A binder at this site on catabolite control protein A from Microbacteriaceae faced a mixed chemical surface. Exposed leucine, valine and methionine side chains lay along a helix, with arginine, histidine and aspartate among and beside them. The problem was to cover the nonpolar surface while leaving the polar groups with either water or a suitable partner.

Target sequence, possibly a single domain of the protein: MLESRPPSLAYVDGRAEAPDAADRRAGFRAALHESGGEAPAVREECGDFTRASGRAAVERLLAAGLPDAIVCANDQMALGVLDGLAEAGIDVPARVQVTGFDGIEAGRLARPRLTTVHQPMHELGRIAVSTLVERLADPSRPARSLILPVEVLLRESTL

Starting design, a 94-residue minibinder: SKLEREVEIAKELGKDIKSYVLQLIDIYNKGFDTKAAQAEMESLIAKANSAISELRAIAATNPNLDEKYLNSILDAITYYLTYIKDEVDFKKAQ

Backbone model:
Amino acid sequence: MLESRPPSLAYVDGRAEAPDAADRRAGFRAALHESGGEAPAVREECGDFTRASGRAAVERLLAAGLPDAIVCANDQMALGVLDGLAEAGIDVPARVQVTGFDGIEAGRLARPRLTTVHQPMHELGRIAVSTLVERLADPSRPARSLILPVEVLLRESTL
Amino acid sequence: SKLEREVEIAKELGKDIKSYVLQLIDIYNKGFDTKAAQAEMESLIAKANSAISELRAIAATNPNLDEKYLNSILDAITYYLTYIKDEVDFKKAQ
Repeated sequence: MLESRPPSLAYVDGRAEAPDAADRRAGFRAALHESGGEAPAVREECGDFTRASGRAAVERLLAAGLPDAIVCANDQMALGVLDGLAEAGIDVPARVQVTGFDGIEAGRLARPRLTTVHQPMHELGRIAVSTLVERLADPSRPARSLILPVEVLLRESTL
Repeated sequence: SKLEREVEIAKELGKDIKSYVLQLIDIYNKGFDTKAAQAEMESLIAKANSAISELRAIAATNPNLDEKYLNSILDAITYYLTYIKDEVDFKKAQ
């Protein structure tokens, strides 16, 4: 993406109405805004957090023109994107870069290994079920957001 | 009343869901290479999803429960359960 033309990106979203998808979409858009200079051309694709929906998104992107990078709202869709690109003979990361979110084991073992964001999934699970029980026991408790620290895992699916 | 009984049922479903998720975390951390461990995780995932479904149904019709907020929490738990199911499926394929 260091060429003279602006970079192009595709964002493969989870379910449009799902709260997790909305949070990740907002974070992606905030990061674009913070980049300053030339904003990349961004195409948004709709998935459903499944590997199959990521594969389907690649079929649409191939028909419309491949971007420089495909940013996926989760790792499962990113693996589907990698599947679709491999089937089309498209080199990752040389032709198209791919990123995910979650840090799942399949992404660490993928070829190329998937650049992603590690989310502490077991802590998410623990906090979510504790929040559920607390809310049911005390309905007057104010609503709160679940915010967990994350870590970028740079791997082979990006340059 | 019916509404109060439903709230008590919802509380018990919440405790059941917590127990299943904590057991899933425990099995995951101890290792789940055996078919017995994998089957146990699949059973817990199914039980948790069933309890979540019942809780959503109660929240949809009971005004004493905050359906929108409860569903946002249940969505996070469902996302976690999908993650664990995918991890089990991946392990089984190896």

All structures were predicted, and each effect on binding was judged from a model's assessment of the interface rather than measured.

The binder met the target through helices 1 and 3, with a small contribution from helix 2. It covered the target helix from M121 to L136, and helix 3 also reached target P19, R24, Q76 and the stretch from D102 to L109. Each mutant was built on the running best, initially the starting design, and all substitutions refer to the binder.

## Mutant 1

E40K/A76H/D86N changed a helix 2 glutamate away from the interface, a helix 3 alanine that grazed target A128, and a helix 3 aspartate hydrogen-bonded to target Q76. The mutant ranked about level with the start and was not kept. H76 reached target P19 and L146, N86 still touched Q76 but without the hydrogen bond, and K40 made no lasting contact. A gain and a loss may have offset each other.

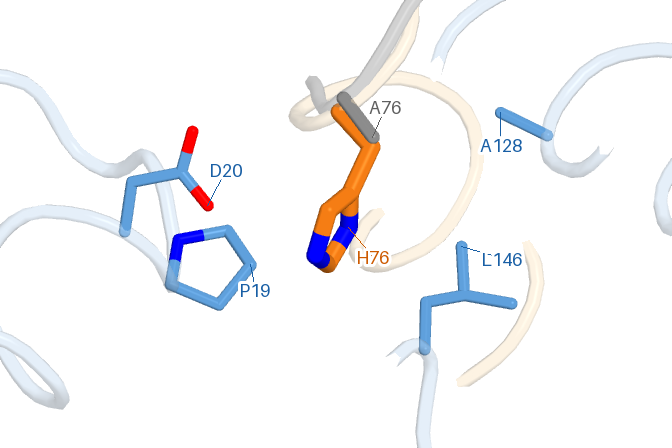
A76H near target P19, D20, A128 and L146, with the old side chain in gray, the new one in orange and target residues in blue. These views use one predicted model apiece and draw its polar contacts as dashes; the text goes by what most predictions agree on, which may be fewer bonds.

## Mutant 2

T82N replaced a helix 3 threonine that had no stable contact with the target. Predicted affinity was essentially unchanged, and the starting design stayed. The asparagine found no partner either.

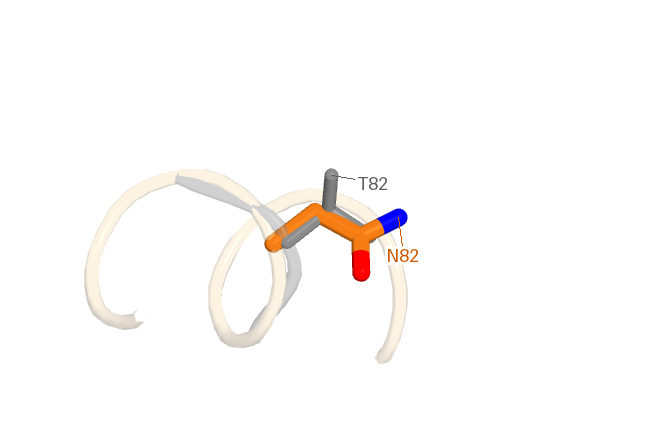
T82N, with no target residue near enough to draw.

## Mutant 3

Y28H/N29A/Y69R altered two helices. On helix 1, Y28 lay against target H122 and N29 brushed H122 and R126; on helix 3, Y69 rested on target R135 and A143. The ranking hardly moved, so the mutant was dropped. H28 gained a hydrogen bond to H122, A29 lost contact, and R69 kept the tyrosine's partners but placed a positive charge near R135. That repulsion may have cancelled any benefit from the new bond.

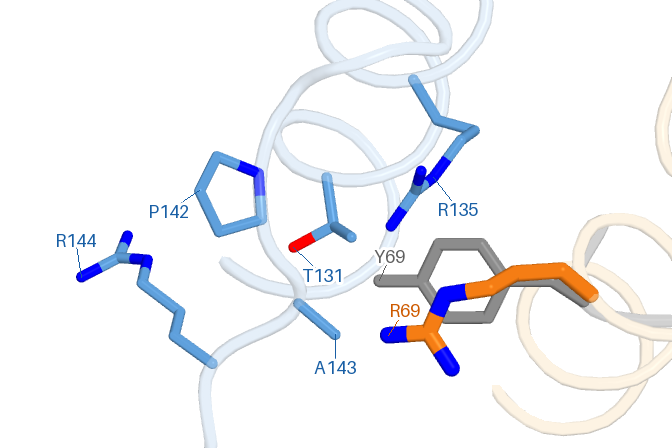
Y69R beside target T131, R135, A143 and R144.

## Mutant 4

In L22D/A57K/T82N, only L22 on helix 1 had touched the target, lightly, at R126; A57 on helix 2 and T82 on helix 3 had no steady partners. Predicted affinity rose, and this mutant became the running best. D22 formed a salt bridge with R126, while K57 and N82 stayed off the interface. Pairing a carboxylate with the arginine was the likeliest cause, especially as T82N alone had been neutral, but L22D was not tested separately.

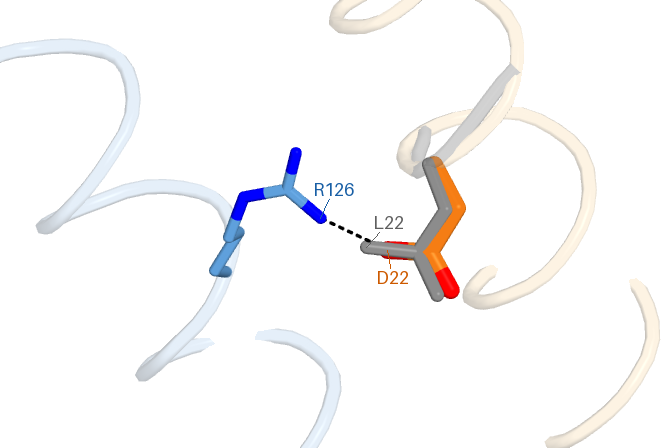
L22D beside target R126.

## Mutant 5

A51H enlarged a helix 2 residue that lay outside the interface. It ranked alongside the running best and was not retained. Despite its longer reach, the histidine did not engage the target.

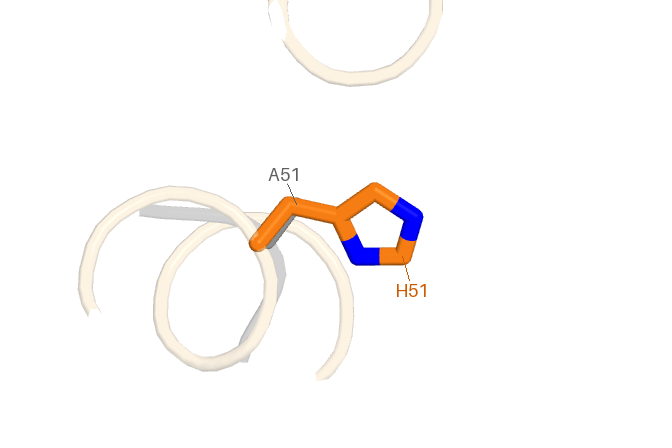
A51H, with no target residue within drawing range.

## Mutant 6

A76H, this time alone, replaced the helix 3 alanine that skimmed target A128. The mutant ranked higher and was carried forward. H76 lay against target P19 and hydrogen-bonded to target D20, and binder Y79 also gained contact with D20. The imidazole probably helped by reaching a carboxylate that alanine could not. That bond was absent in mutant 1, where the other substitutions and the background differed.

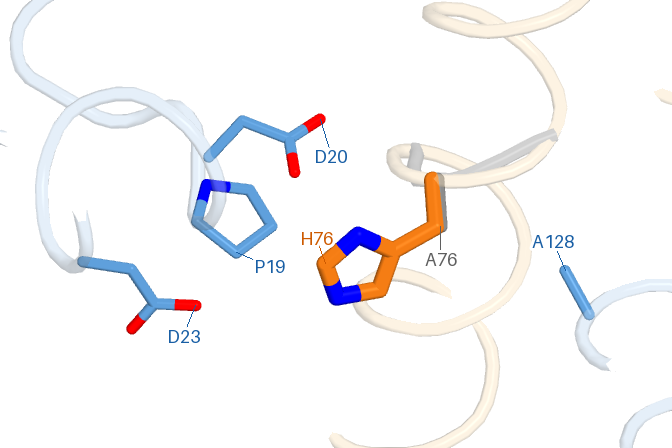
A76H with target P19, D20, D23 and A128.

## Mutant 7

L55I/L70R replaced leucines on helices 2 and 3 that sat against target L132 and L136, respectively. Predicted affinity rose, and both substitutions joined the running best. Each new side chain only grazed L132 and L136. Binder I73 gained contact with target R135, while binder I17 lost contact with L132. These shifts did not readily explain the gain, and neither substitution could be credited alone.

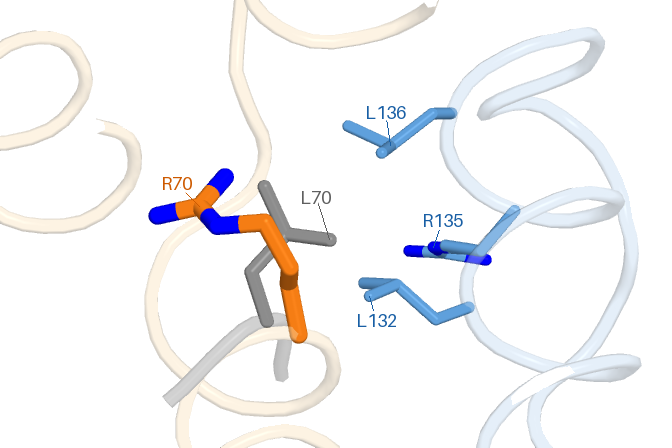
L70R near target L132, R135 and L136.

## Mutant 8

N29D/D86N added a negative charge on helix 1, where N29 brushed target H122, and removed one on helix 3, where D86 touched target Q76. With no clear change in rank, the running best stood. Both contacts persisted. D86 no longer hydrogen-bonded to Q76 in this background, so a similarly sized amide may have served equally well.

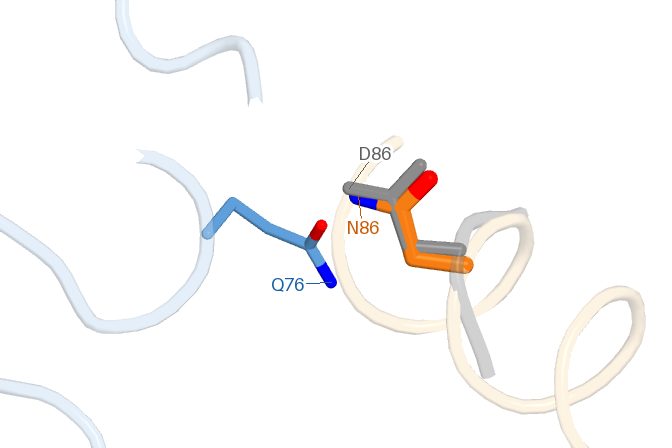
D86N beside target Q76.

## Mutant 9

D86K reversed the charge of the same helix 3 residue next to target Q76. Predicted affinity fell, and D86 was retained. K86 still touched Q76, so lost contact did not explain the result. Given the apparent tolerance of asparagine, lysine's length or positive charge was a likelier cause than removal of the acid.

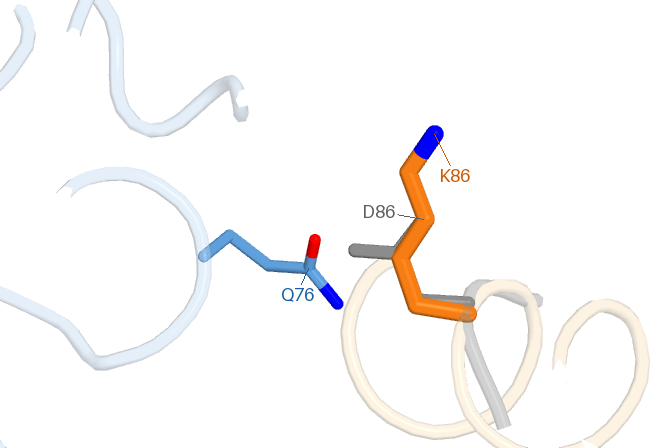
D86K beside target Q76.

## Mutant 10

R70L/H76A/N82T restored three starting residues on helix 3. R70 had grazed target L132 and L136, H76 had touched target P19 and hydrogen-bonded to D20, and N82 had no partner. The mutant ranked lower and was discarded. L70 settled against target R135 and L136, binder I17 regained L132, and binder D86 recovered its bond to target Q76. However, binder A76 and Y79 both lacked contact with D20. Losing the histidine probably contributed, in line with mutant 6, though the other reversions may also have mattered.

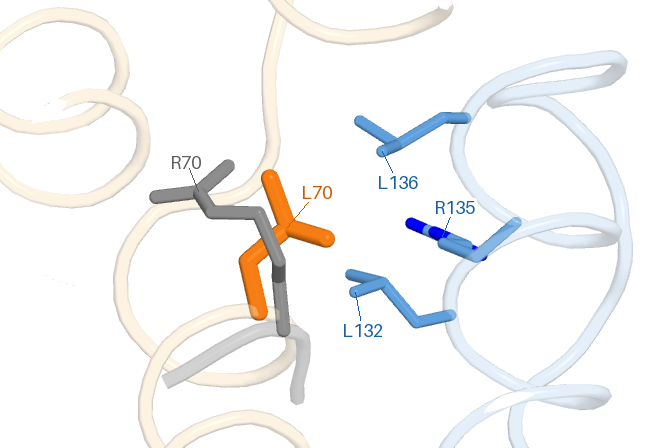
R70L near target L132, R135 and L136.

## Mutant 11

V21Y/N29V/Y80E changed helix 1 residues that met target V129 and brushed target H122, respectively, and a helix 3 tyrosine that covered target M121, H122 and G125 and hydrogen-bonded to H122. Predicted affinity fell sharply, leaving the running best in place. E80 kept M121 and G125 but lost H122 entirely. Y21 spread onto target G125 and R126, V29 remained marginal, and binder Y83 gained target D102. Trading an aromatic ring for a charge against nonpolar surface was plausibly costly, although the bulk of Y21 could have shared the blame.

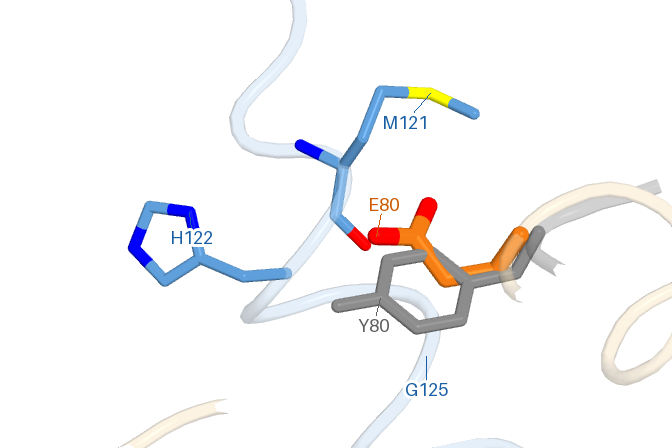
Y80E with target M121, H122 and G125.

## Mutant 12

Q94M replaced the binder's C-terminal residue, which lightly touched target L109. The rank held steady, and the substitution was not adopted. M94 made fuller contact with L109, while binder I73 lost target R135. Nonpolar contact from a potentially mobile chain end may have been worth little.

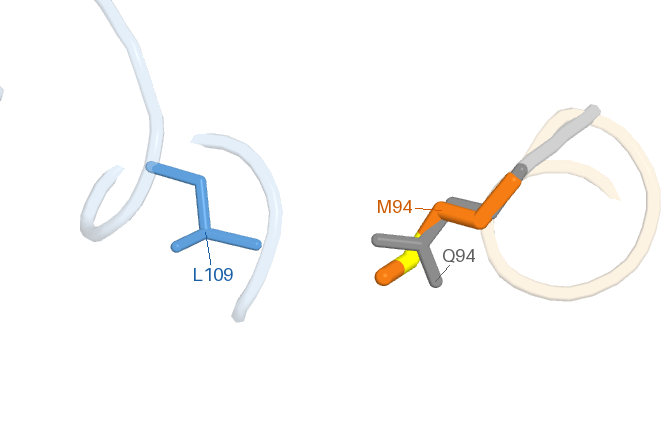
Q94M beside target L109.

## Mutant 13

I25L/Y28R/Y79F involved two helix 1 residues against target H122, with I25 also touching R126. On helix 3, Y79 nestled among target D20, R24, F49, D102 and M121 and hydrogen-bonded to R24, N74 and D102. This mutant ranked far lower and was rejected. F79 kept most of the ring contacts but none of the hydrogen bonds. L25 held its partners, binder R28 and E87 bonded to H122, and binder Y83 gained D102 and H122. The missing tyrosine hydroxyl was the most plausible cause, though it was not isolated.

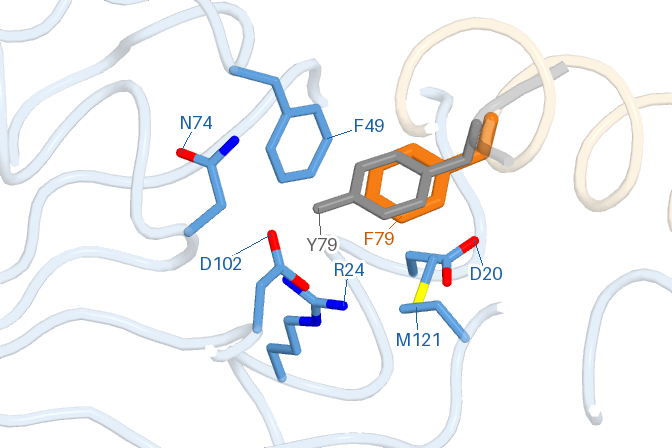
Y79F among target D20, R24, F49, N74, D102 and M121.

## Mutant 14

K11R exchanged a helix 1 lysine lying on target L136 for another basic residue. Predicted affinity stayed about the same, and K11 remained. R11 touched target L136 and A137 and hydrogen-bonded to their backbone, while binder I73 lost target R135. Bonds at the interface edge may have offered little advantage over bonds to water.

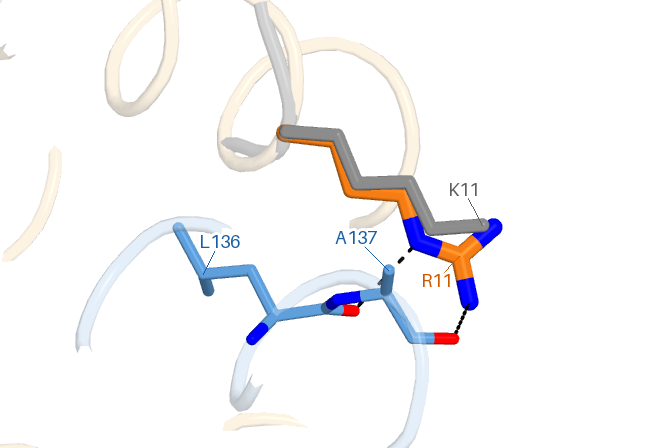
K11R beside target L136 and A137.

## Mutant 15

D66E lengthened a loop residue that formed a salt bridge with target R135. The mutant ranked about even with the running best and was set aside. E66 had no stable target contact, which suggested that this bridge contributed little.

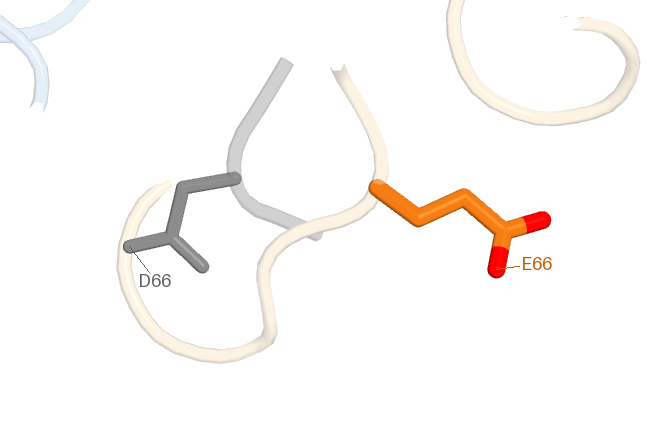
D66E, with the old binder overlaid on the new pose and no target residue close enough to draw.

## Mutant 16

Y28V/E87I/F90Y replaced the helix 1 tyrosine on target H122 and two helix 3 residues: E87, which skimmed target I104 and E105, and F90, which lay across target E105, A106 and L109. A large fall in predicted affinity followed, and none was kept. V28 still met H122, I87 only grazed it, Y90 lost E105, and binder Y79 lost its bond to target N74. The added hydroxyl may have displaced the ring at position 90, and the β-branched valine and isoleucine may have suited their helices poorly, but these effects could not be separated.

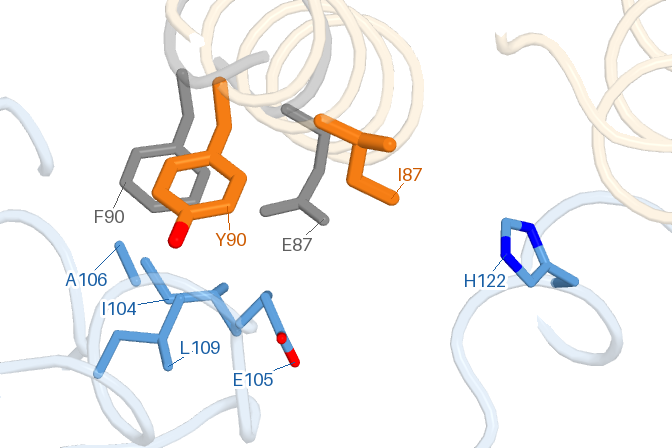
F90Y and E87I with target I104, E105, A106, L109 and H122.

## Mutant 17

A10F/I73V enlarged a helix 1 alanine that brushed target L136 and shortened a helix 3 isoleucine against target T131, L132 and R135. No appreciable change in rank resulted, so the running best was retained. F10 rested on L136, V73 lost R135, and binder Y69 gained T131. Small packing gains and losses may have balanced.

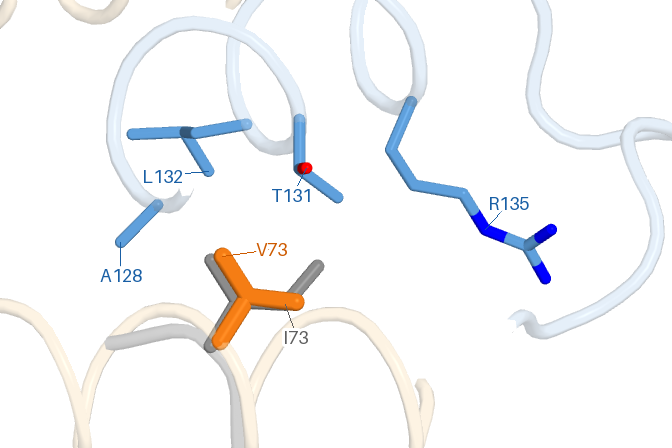
I73V near target A128, T131, L132 and R135.

## The final design and the target's preferences

The best design overall was mutant 7, which carried L22D/L55I/A57K/L70R/A76H/T82N. It ranked far higher than the start, and its interface was predicted with confidence.

Final sequence: SKLEREVEIAKELGKDIKSYVDQLIDIYNKGFDTKAAQAEMESLIAKANSAISEIRKIAATNPNLDEKYRNSILDHITYYLNYIKDEVDFKKAQ

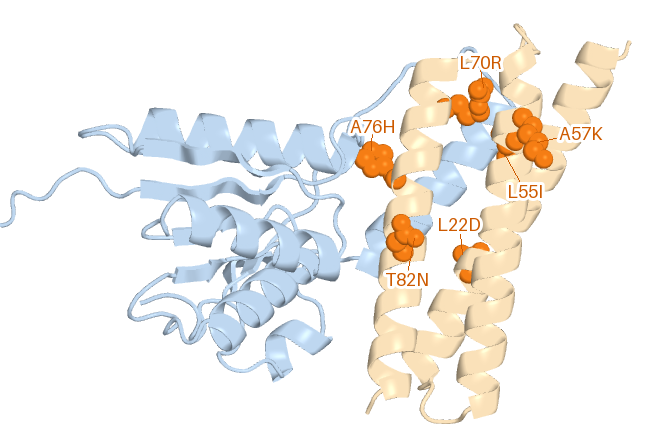
The final complex, with the target in pale blue, the binder in pale orange and side chains that differ from the start as orange spheres.

The predictions favored a nonpolar core with matched polar partners around it. Binder V21, I25, I73, L74 and I77 covered the main target helix, while aromatic Y80, Y83 and F90 spanned target M121, H122 and the stretch from I104 to L109. Histidine at binder position 76, bonded to target D20, was the only gain traced to a single substitution. Evidence from combined substitutions also favored an acid at position 22 facing target R126, tyrosine at 79 for bonds to target R24, N74 and D102, and tyrosine at 80 against target H122. Binder I55 and R70 were favored as a pair, for unclear reasons.

The predictions disfavored lysine at binder position 86 and, more strongly, the combinations that removed the Y79 hydroxyl, put an acid in place of Y80, or changed Y28, E87 and F90 together. Extra contacts at the binder's margins, at positions 10, 11 and 94, brought no clear rise in predicted affinity.